The starting design is a nanobody directed against a thiol-disulfide isomerase/thioredoxin from Micromonosporaceae.

Target: MADSVVGEGLDRALLERLGVEPGRVTLLQFSTAFCAPCRAVRRISAEVAALLPEVRHVEVDAESHLDEVRALEIGRTPTLLILDAGGRVTRRATGVPTKPQLIAALAGLLAA

Starting nanobody: EVQLVESGGGLVQAGGSLRLSCVASGITLSNGLTAWYRQPPGNERDWVATIVGGETFYADSVKGRFTVSRDNAKNTLYLQMNSLEPEDTATYYCWDLEDKIWGQGTLVTVSS

Predicted complex (target, then binder):
Amino acid sequence: MADSVVGEGLDRALLERLGVEPGRVTLLQFSTAFCAPCRAVRRISAEVAALLPEVRHVEVDAESHLDEVRALEIGRTPTLLILDAGGRVTRRATGVPTKPQLIAALAGLLAA
Amino acid sequence: EVQLVESGGGLVQAGGSLRLSCVASGITLSNGLTAWYRQPPGNERDWVATIVGGETFYADSVKGRFTVSRDNAKNTLYLQMNSLEPEDTATYYCWDLEDKIWGQGTLVTVSS
Repeated sequence: MADSVVGEGLDRALLERLGVEPGRVTLLQFSTAFCAPCRAVRRISAEVAALLPEVRHVEVDAESHLDEVRALEIGRTPTLLILDAGGRVTRRATGVPTKPQLIAALAGLLAA
Repeated sequence: EVQLVESGGGLVQAGGSLRLSCVASGITLSNGLTAWYRQPPGNERDWVATIVGGETFYADSVKGRFTVSRDNAKNTLYLQMNSLEPEDTATYYCWDLEDKIWGQGTLVTVSS
């Protein structure tokens, strides 16, 4: 795949436009207005980030970032991407994960 | 010298219980993330349980049967394993996020 190199290393400029900082694992959430499941993802992601200083939650309004949405192939909201410290997408989830599912996904990433 | 040393493994019949210990030396187990993983024979290492910031998290396969805890006075992480099943047979490893180190493991064998 393709996870081709494109999927592997996101453009630095794109990451900056989304507010993603290098050096930390990021829970990158794409949302729209009036989205009840997006509120659930926001709450769960914020709780996880509060527990883990190495993890940051960044929420992006998809309608204000259409170029980035297209580049990342975001087809629906909520979508949550888990980025490693280098900005590489390691996991992609649509819908509402549970807190244990997020911790499980992050445990593997943080232990690498 | 910094190390994590697991102990408490052994042979136990299905339905039995074991308590594993992980003693840290050269570092202090922090309020950060510390975790148990296991590697079943011939398989990859799987996440089992995490304790971080006073909260505990468990893989679905062990939920309700295993309890992770930490004793600050003894600088020791514990895993209480109840209602053991043959599928729990594995080498169990302790892991600490801050220093990114693994213990050497302790073998648990559950016989039917």

Numbering runs sequentially along each chain, without an antibody scheme. All structures and effects on binding described here come from a prediction model, not from experiment.

The nanobody sits against a largely hydrophobic patch of helices and loop. Leu33 in CDR1 touches target Leu52. In CDR2, Val52, Glu55 and Phe57 gather around target Leu51; Glu55 also forms a salt bridge with target Lys99, and Phe57 rests on that lysine and target Ile103. In CDR3, Trp95 covers target Leu110 and Ala111, while Leu97 meets target Glu54 and Leu110. From the framework, Tyr37 hydrogen-bonds to the backbone of target Ala107, Trp47 lies on target Ile103, Ala104 and Ala107, and Trp102 contacts target Ala111.

Each mutant is built on and compared with the template, the best design up to that point. Substitutions are always in the nanobody.

## Mutant 1

Aspartate in place of Val52, tyrosine in place of Phe57 and isoleucine in place of Leu97 are expected to reduce affinity greatly. No reliable pose emerges. Putting a charge beside target Leu51, where valine offered a nonpolar surface, is one plausible cost.

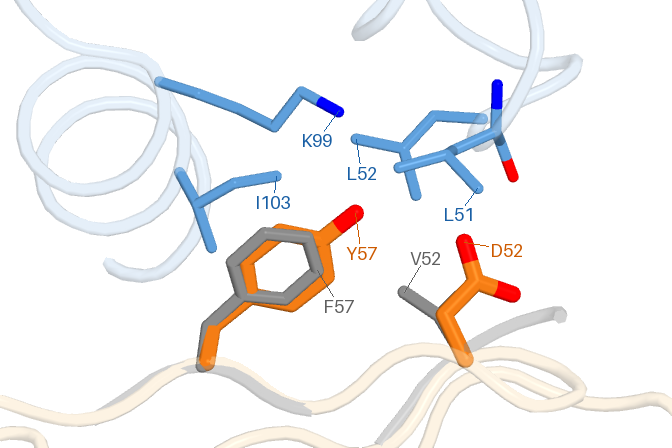
Tyr57 and Asp52 overlaid on the template's pose near target Leu51, Lys99 and Ile103, with old side chains gray, new ones orange and target residues blue. Throughout, dashed lines are the polar contacts of just the one model drawn; the text follows the consensus of the predictions, so the two can differ.

## Mutant 2

With isoleucine in place of Leu33, leucine in place of Phe57 and methionine in place of Leu97, predicted binding is sharply reduced. The model cannot place the nanobody confidently. All three positions remain hydrophobic, which suggests that shape matters too.

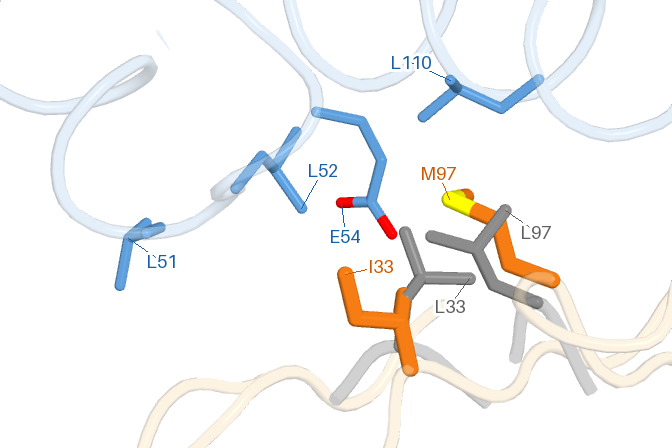
Met97 and Ile33 overlaid on the template's pose near target Leu52, Glu54 and Leu110.

## Mutant 3

Isoleucine in place of both Phe57 and Trp95, with tyrosine in place of Leu97, is predicted to be highly damaging. The pose is uncertain. Isoleucine probably cannot cover the helical surface as the broad aromatic rings do, though no substitution is tested alone here.

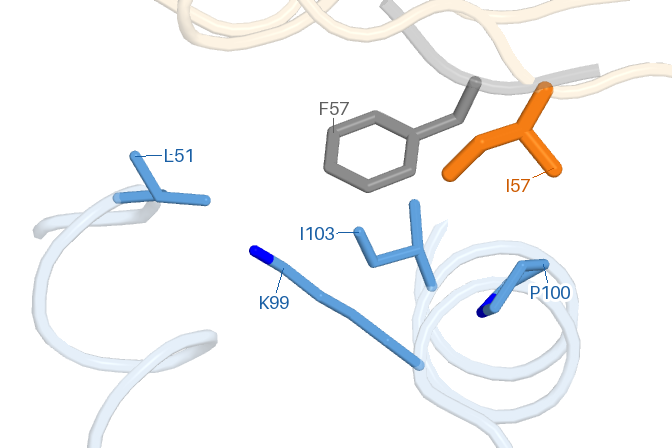
Isoleucine in place of Phe57, with target Leu51, Lys99, Pro100 and Ile103.

## Mutant 4

A mutant with aspartate in place of Glu55, tryptophan in place of Phe57 and arginine in place of Lys100 underperforms badly in silico. Its placement is unresolved. The shorter acid may struggle to reach target Lys99, just as a bulkier ring arrives next to it.

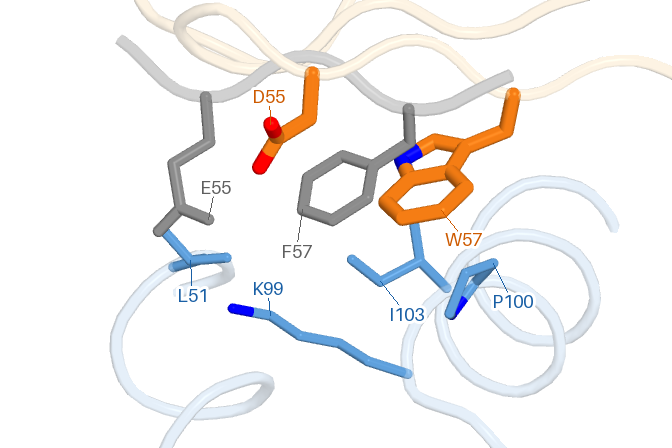
Trp57 and Asp55, with target Leu51, Lys99, Pro100 and Ile103.

## Mutant 5

Glycine in place of Leu33, leucine in place of Glu55 and isoleucine in place of Leu97 are predicted to be strongly deleterious. No dependable complex results. Glycine has no side chain to offer target Leu52, and leucine cannot form a salt bridge.

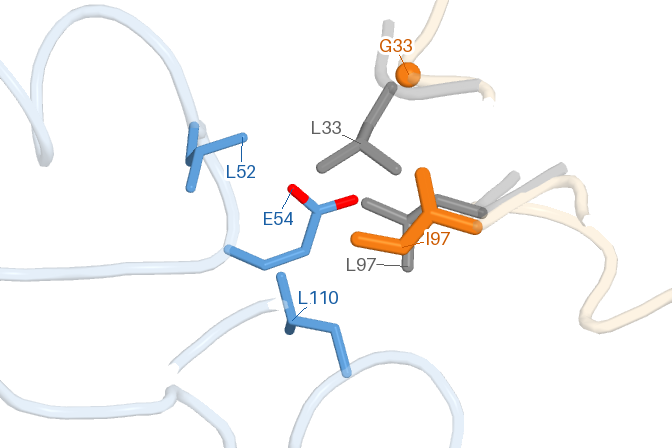
Ile97 and Gly33 overlaid on the template's pose near target Leu52, Glu54 and Leu110.

## Mutant 6

Phenylalanine in place of both Val52 and Lys100, with tryptophan in place of Phe57, is expected to reduce affinity substantially. The model settles on no clear arrangement. Enlarging two neighbors of target Leu51 at once may crowd it.

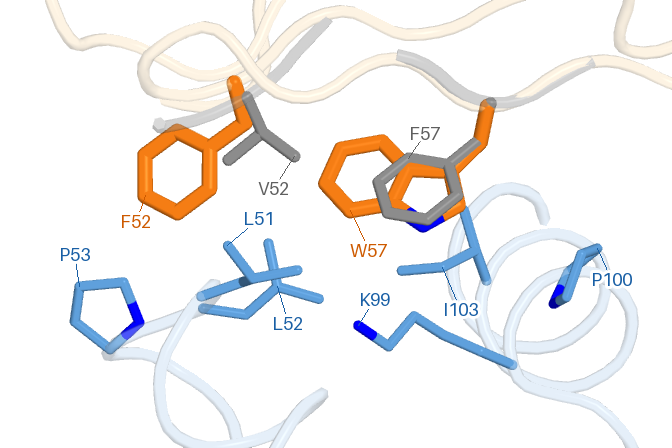
Trp57 and Phe52 overlaid on the template's pose near target Leu51, Leu52, Lys99 and Ile103.

## Mutant 7

With glycine in place of both Leu33 and Val52, and tyrosine in place of Glu55, predicted binding is reduced. The pose is again doubtful. The likely costs are lost packing on target Leu51 and Leu52 and a lost charge partner for target Lys99.

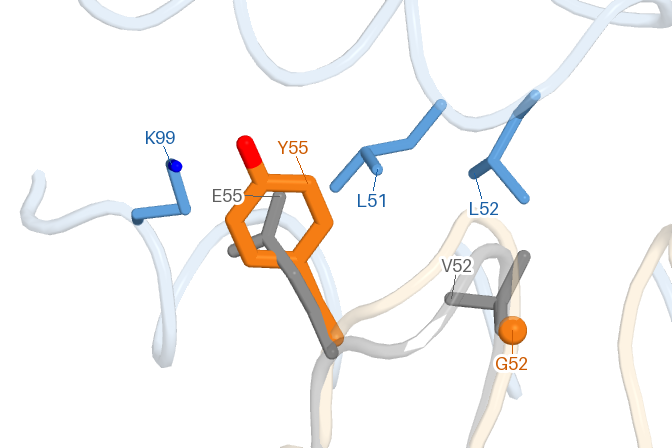
Tyr55 and Gly52 overlaid on the template's pose near target Leu51, Leu52 and Lys99.

## Mutant 8

Aspartate in place of Glu55, threonine in place of Phe57 and phenylalanine in place of Leu97 are predicted to be very damaging. Without a trustworthy pose, one can only infer that the shorter CDR2 side chains may leave target Leu51 and Ile103 poorly covered.

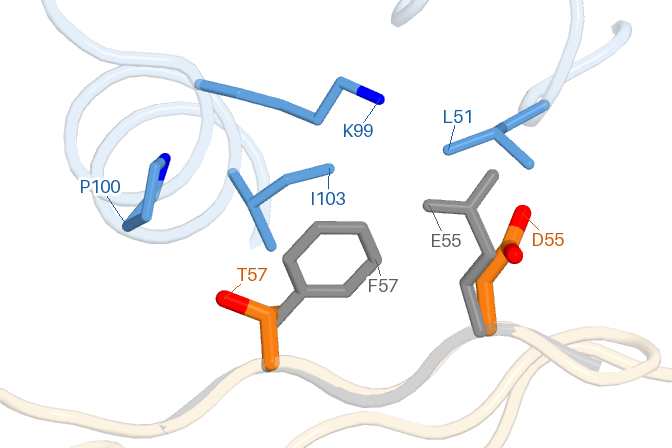
Thr57 and Asp55 overlaid on the template's pose near target Leu51, Lys99 and Ile103.

## Mutant 9

Lysine in place of Gly53, isoleucine in place of Thr56 and arginine in place of Lys100 are expected to enhance affinity. None of the original residues held a steady contact. Now Lys53 in CDR2 lies against target Leu51 and hydrogen-bonds to the backbone of target Ala50, while Arg100 in CDR3 forms a salt bridge with target Glu54. Ile56 makes no lasting contact, but Phe57 extends to target Pro100.

Long basic side chains seem to suit the rim, where they can reach polar partners, although individual credit cannot be assigned. This mutant becomes the template.

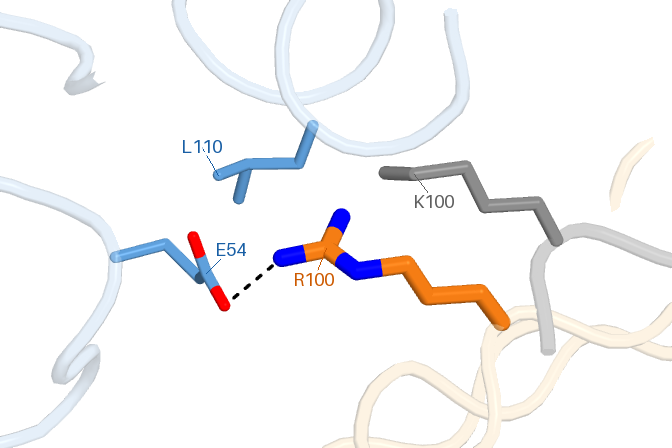
Arginine in place of Lys100, with target Glu54 and Leu110.

## Mutant 10

Glutamate in place of Leu33, glycine in place of Lys53 and leucine in place of Arg100 are predicted to be severely deleterious. The complex is no longer modelled with confidence. The side chains that reached target Ala50 and Glu54 are gone, and an acid beside target Leu52 probably adds to the cost.

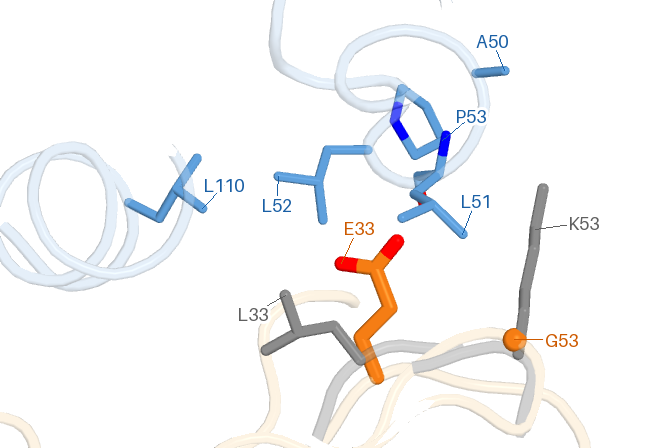
Glu33 and Gly53 overlaid on the template's pose near target Ala50, Leu51, Leu52 and Leu110.

## Mutant 11

With aspartate in place of Asn31, tryptophan in place of Leu33 and serine in place of Glu98, predicted binding is greatly improved. Leu33 touched only target Leu52, whereas Trp33 also reaches target Ile103, Ala107 and Leu110. Positions 31 and 98 make no steady contact before or after, so the large indole bridging loop and helix is the likeliest cause, though it is not isolated.

The gain comes despite the loss of the Arg100 salt bridge and of Tyr37's packing on target Ala107. All three substitutions enter the template.

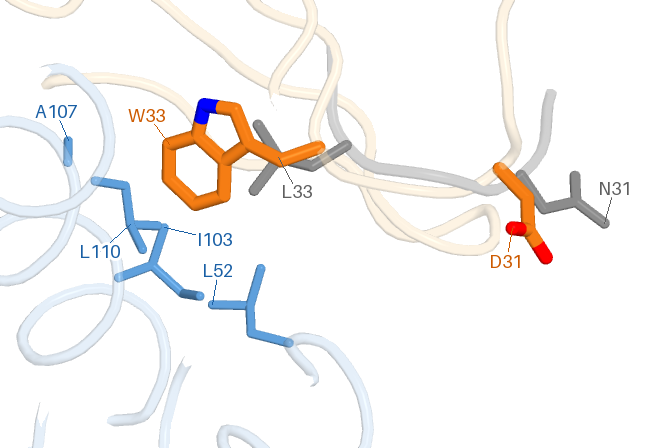
Trp33 and Asp31, with target Leu52, Ile103, Ala107 and Leu110.

## Mutant 12

Leucine in place of Trp33, glycine in place of Lys53 and asparagine in place of Asp99 underperform by a wide margin in silico. Leu33 retains only target Leu52. Gly53 loses the backbone hydrogen bond and merely grazes target Leu51, which Glu55 also stops packing against. Position 99 stays out of steady contact, so reduced coverage by CDR1 and CDR2 is the probable explanation.

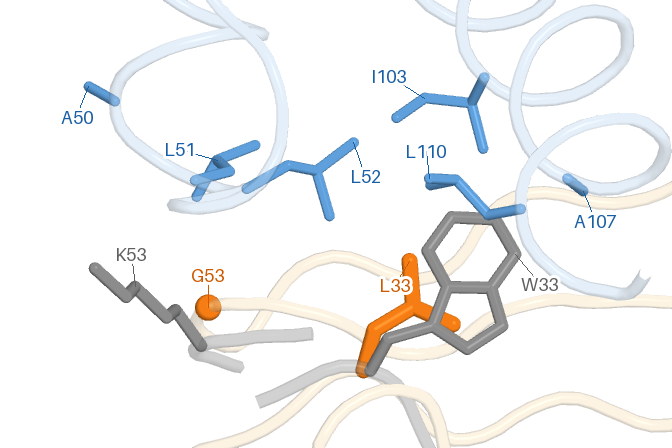
Leu33 and Gly53, with target Ala50, Leu51, Leu52, Ile103, Ala107 and Leu110.

## Mutant 13

Phenylalanine in place of Leu97, on its own, is expected to reduce affinity markedly. The ring keeps contact with target Glu54 but loses target Leu110. A larger hydrophobe is not always a closer fit: the flat ring apparently cannot settle where leucine does.

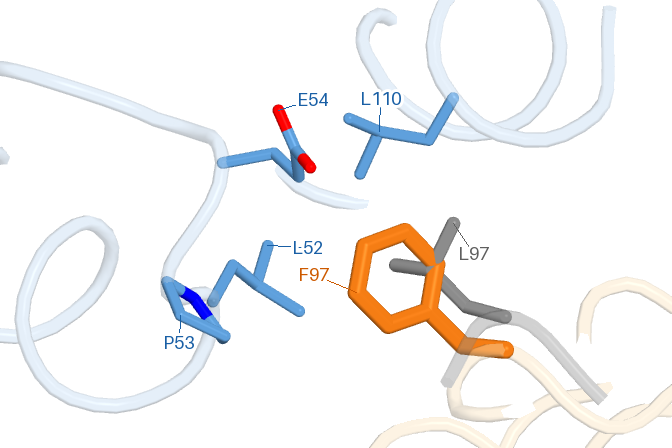
Phenylalanine in place of Leu97, with target Leu52, Pro53, Glu54 and Leu110.

## Mutant 14

Serine in place of Val52, leucine in place of Phe57 and tyrosine in place of Leu97 are predicted to be highly damaging. No convincing pose is found. Nonpolar surface around target Leu51 shrinks, and tyrosine may share phenylalanine's difficulty at position 97.

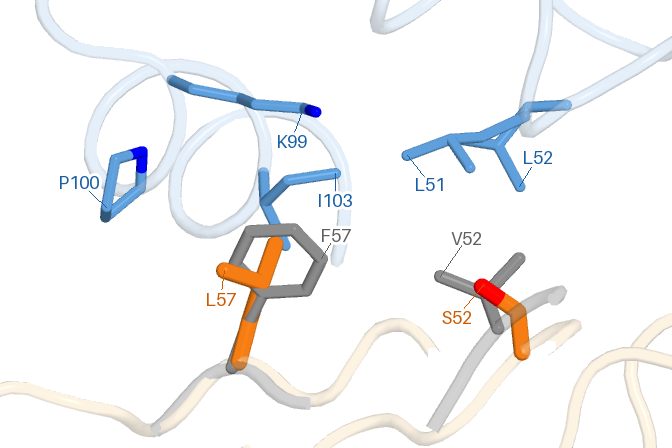
Leu57 and Ser52 overlaid on the template's pose near target Leu51, Lys99, Pro100 and Ile103.

## Mutant 15

Arginine in place of Lys53 is predicted to be neutral. It still packs on target Leu51, and its hydrogen bond moves from the backbone of target Ala50 to that of Leu51. Either long, basic side chain appears to serve. The template keeps lysine.

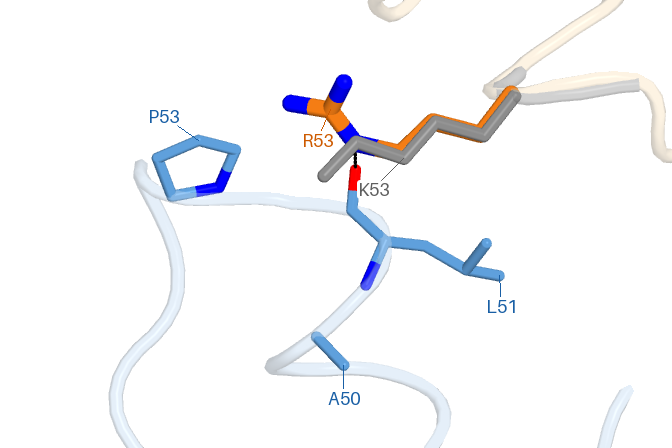
Arginine in place of Lys53, with target Ala50, Leu51 and Pro53.

## Mutant 16

Histidine in place of Asp99 is predicted to be beneficial. Neither residue contacts the target steadily, but nearby Trp95 gains a hydrogen bond to the backbone of target Leu110. The effect is presumably indirect, perhaps a small adjustment of CDR3. His99 joins the template.

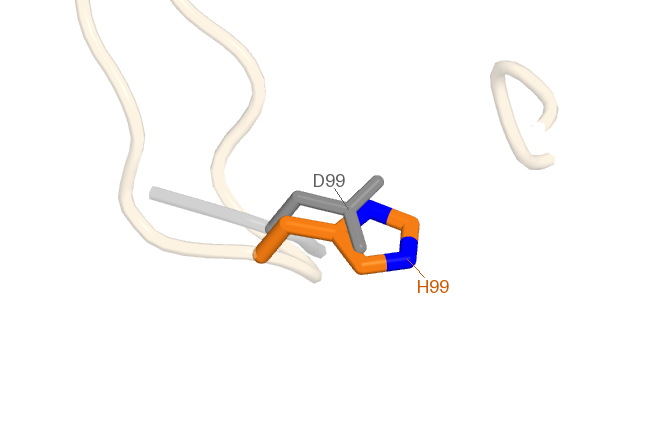
Histidine in place of Asp99, with no target residue close enough to be drawn.

## Mutant 17

With valine in place of Trp33, methionine in place of Phe57 and isoleucine in place of Trp95, predicted binding is drastically reduced. The pose cannot be trusted. Smaller side chains probably fail to replace the rings' broad packing, and isoleucine lacks the indole's hydrogen bond donor.

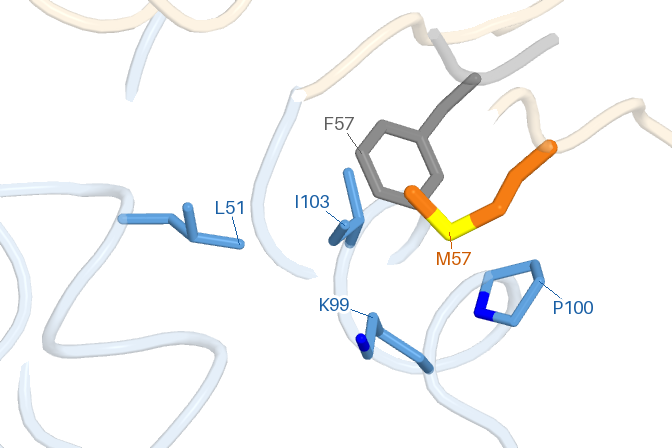
Methionine in place of Phe57, with target Leu51, Lys99, Pro100 and Ile103.

## Mutant 18

Isoleucine in place of Leu97 is predicted to be strongly deleterious. It touches target Glu54 and Leu110 just as leucine does, yet Trp33 loses target Ile103 and Trp95 loses its backbone hydrogen bond. Branching closer to the main chain may displace these neighbors. This substitution could also have contributed to the results for mutants 1 and 5.

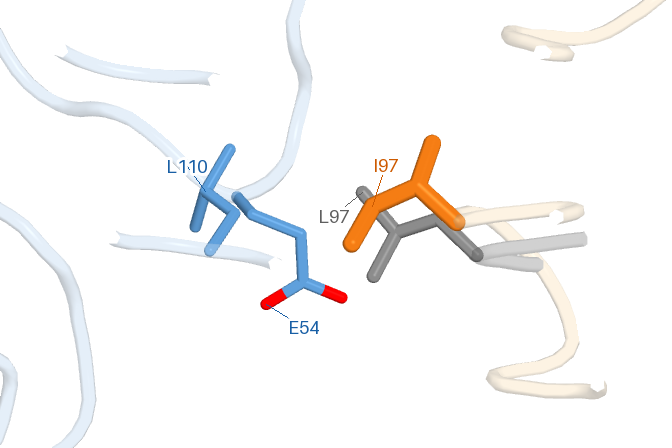
Isoleucine in place of Leu97, with target Glu54 and Leu110.

## Mutant 19

Tryptophan in place of Phe57 is expected to reduce affinity. The indole keeps target Lys99, Pro100 and Ile103 but gives up target Leu51. Phenylalanine seems better sized to touch both helices at once.

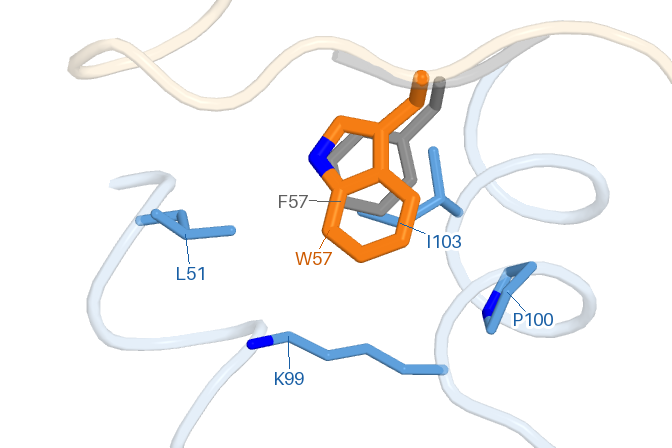
Tryptophan in place of Phe57, with target Leu51, Lys99, Pro100 and Ile103.

## The final design

Mutant 16 is the best design overall, far outperforming the start in silico with a confidently predicted interface. It carries Asp31, Trp33, Lys53, Ile56, Ser98, His99 and Arg100.

Final nanobody: EVQLVESGGGLVQAGGSLRLSCVASGITLSDGWTAWYRQPPGNERDWVATIVKGEIFYADSVKGRFTVSRDNAKNTLYLQMNSLEPEDTATYYCWDLSHRIWGQGTLVTVSS

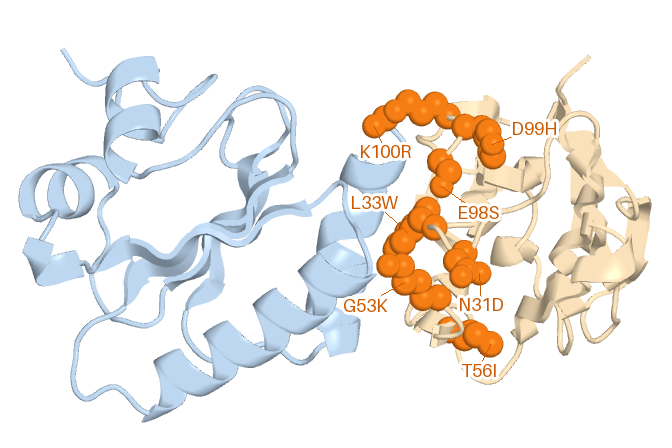
The final complex, with the target pale blue, the nanobody pale orange and side chains that differ from the start as orange spheres.

The predictions favor closely fitted hydrophobic cover of target Leu51, Leu52 and the helical face from Lys99 to Ala111. On the nanobody, this means a large aromatic at position 33, phenylalanine at 57 and leucine at 97, with Trp95 packing on target Ala111 and hydrogen-bonding to the backbone of target Leu110. Framework Tyr37, Trp47 and Trp102 complete the surface but were never varied.

Around target Leu51, the favored arrangement has lysine or arginine at 53, valine at 52 and a glutamate at 55 that reaches target Lys99, although the last two were changed only alongside other positions. Histidine at 99 appears to help indirectly. The Lys53 hydrogen bond and Arg100 salt bridge are absent from the final model and seem dispensable.

The predictions disfavor phenylalanine or isoleucine at 97 and tryptophan at 57. Less directly, they argue against shrinking the aromatic contacts or putting acids at 33 and 52. On this surface, even an isomer of a well-fitted side chain can carry a large predicted cost.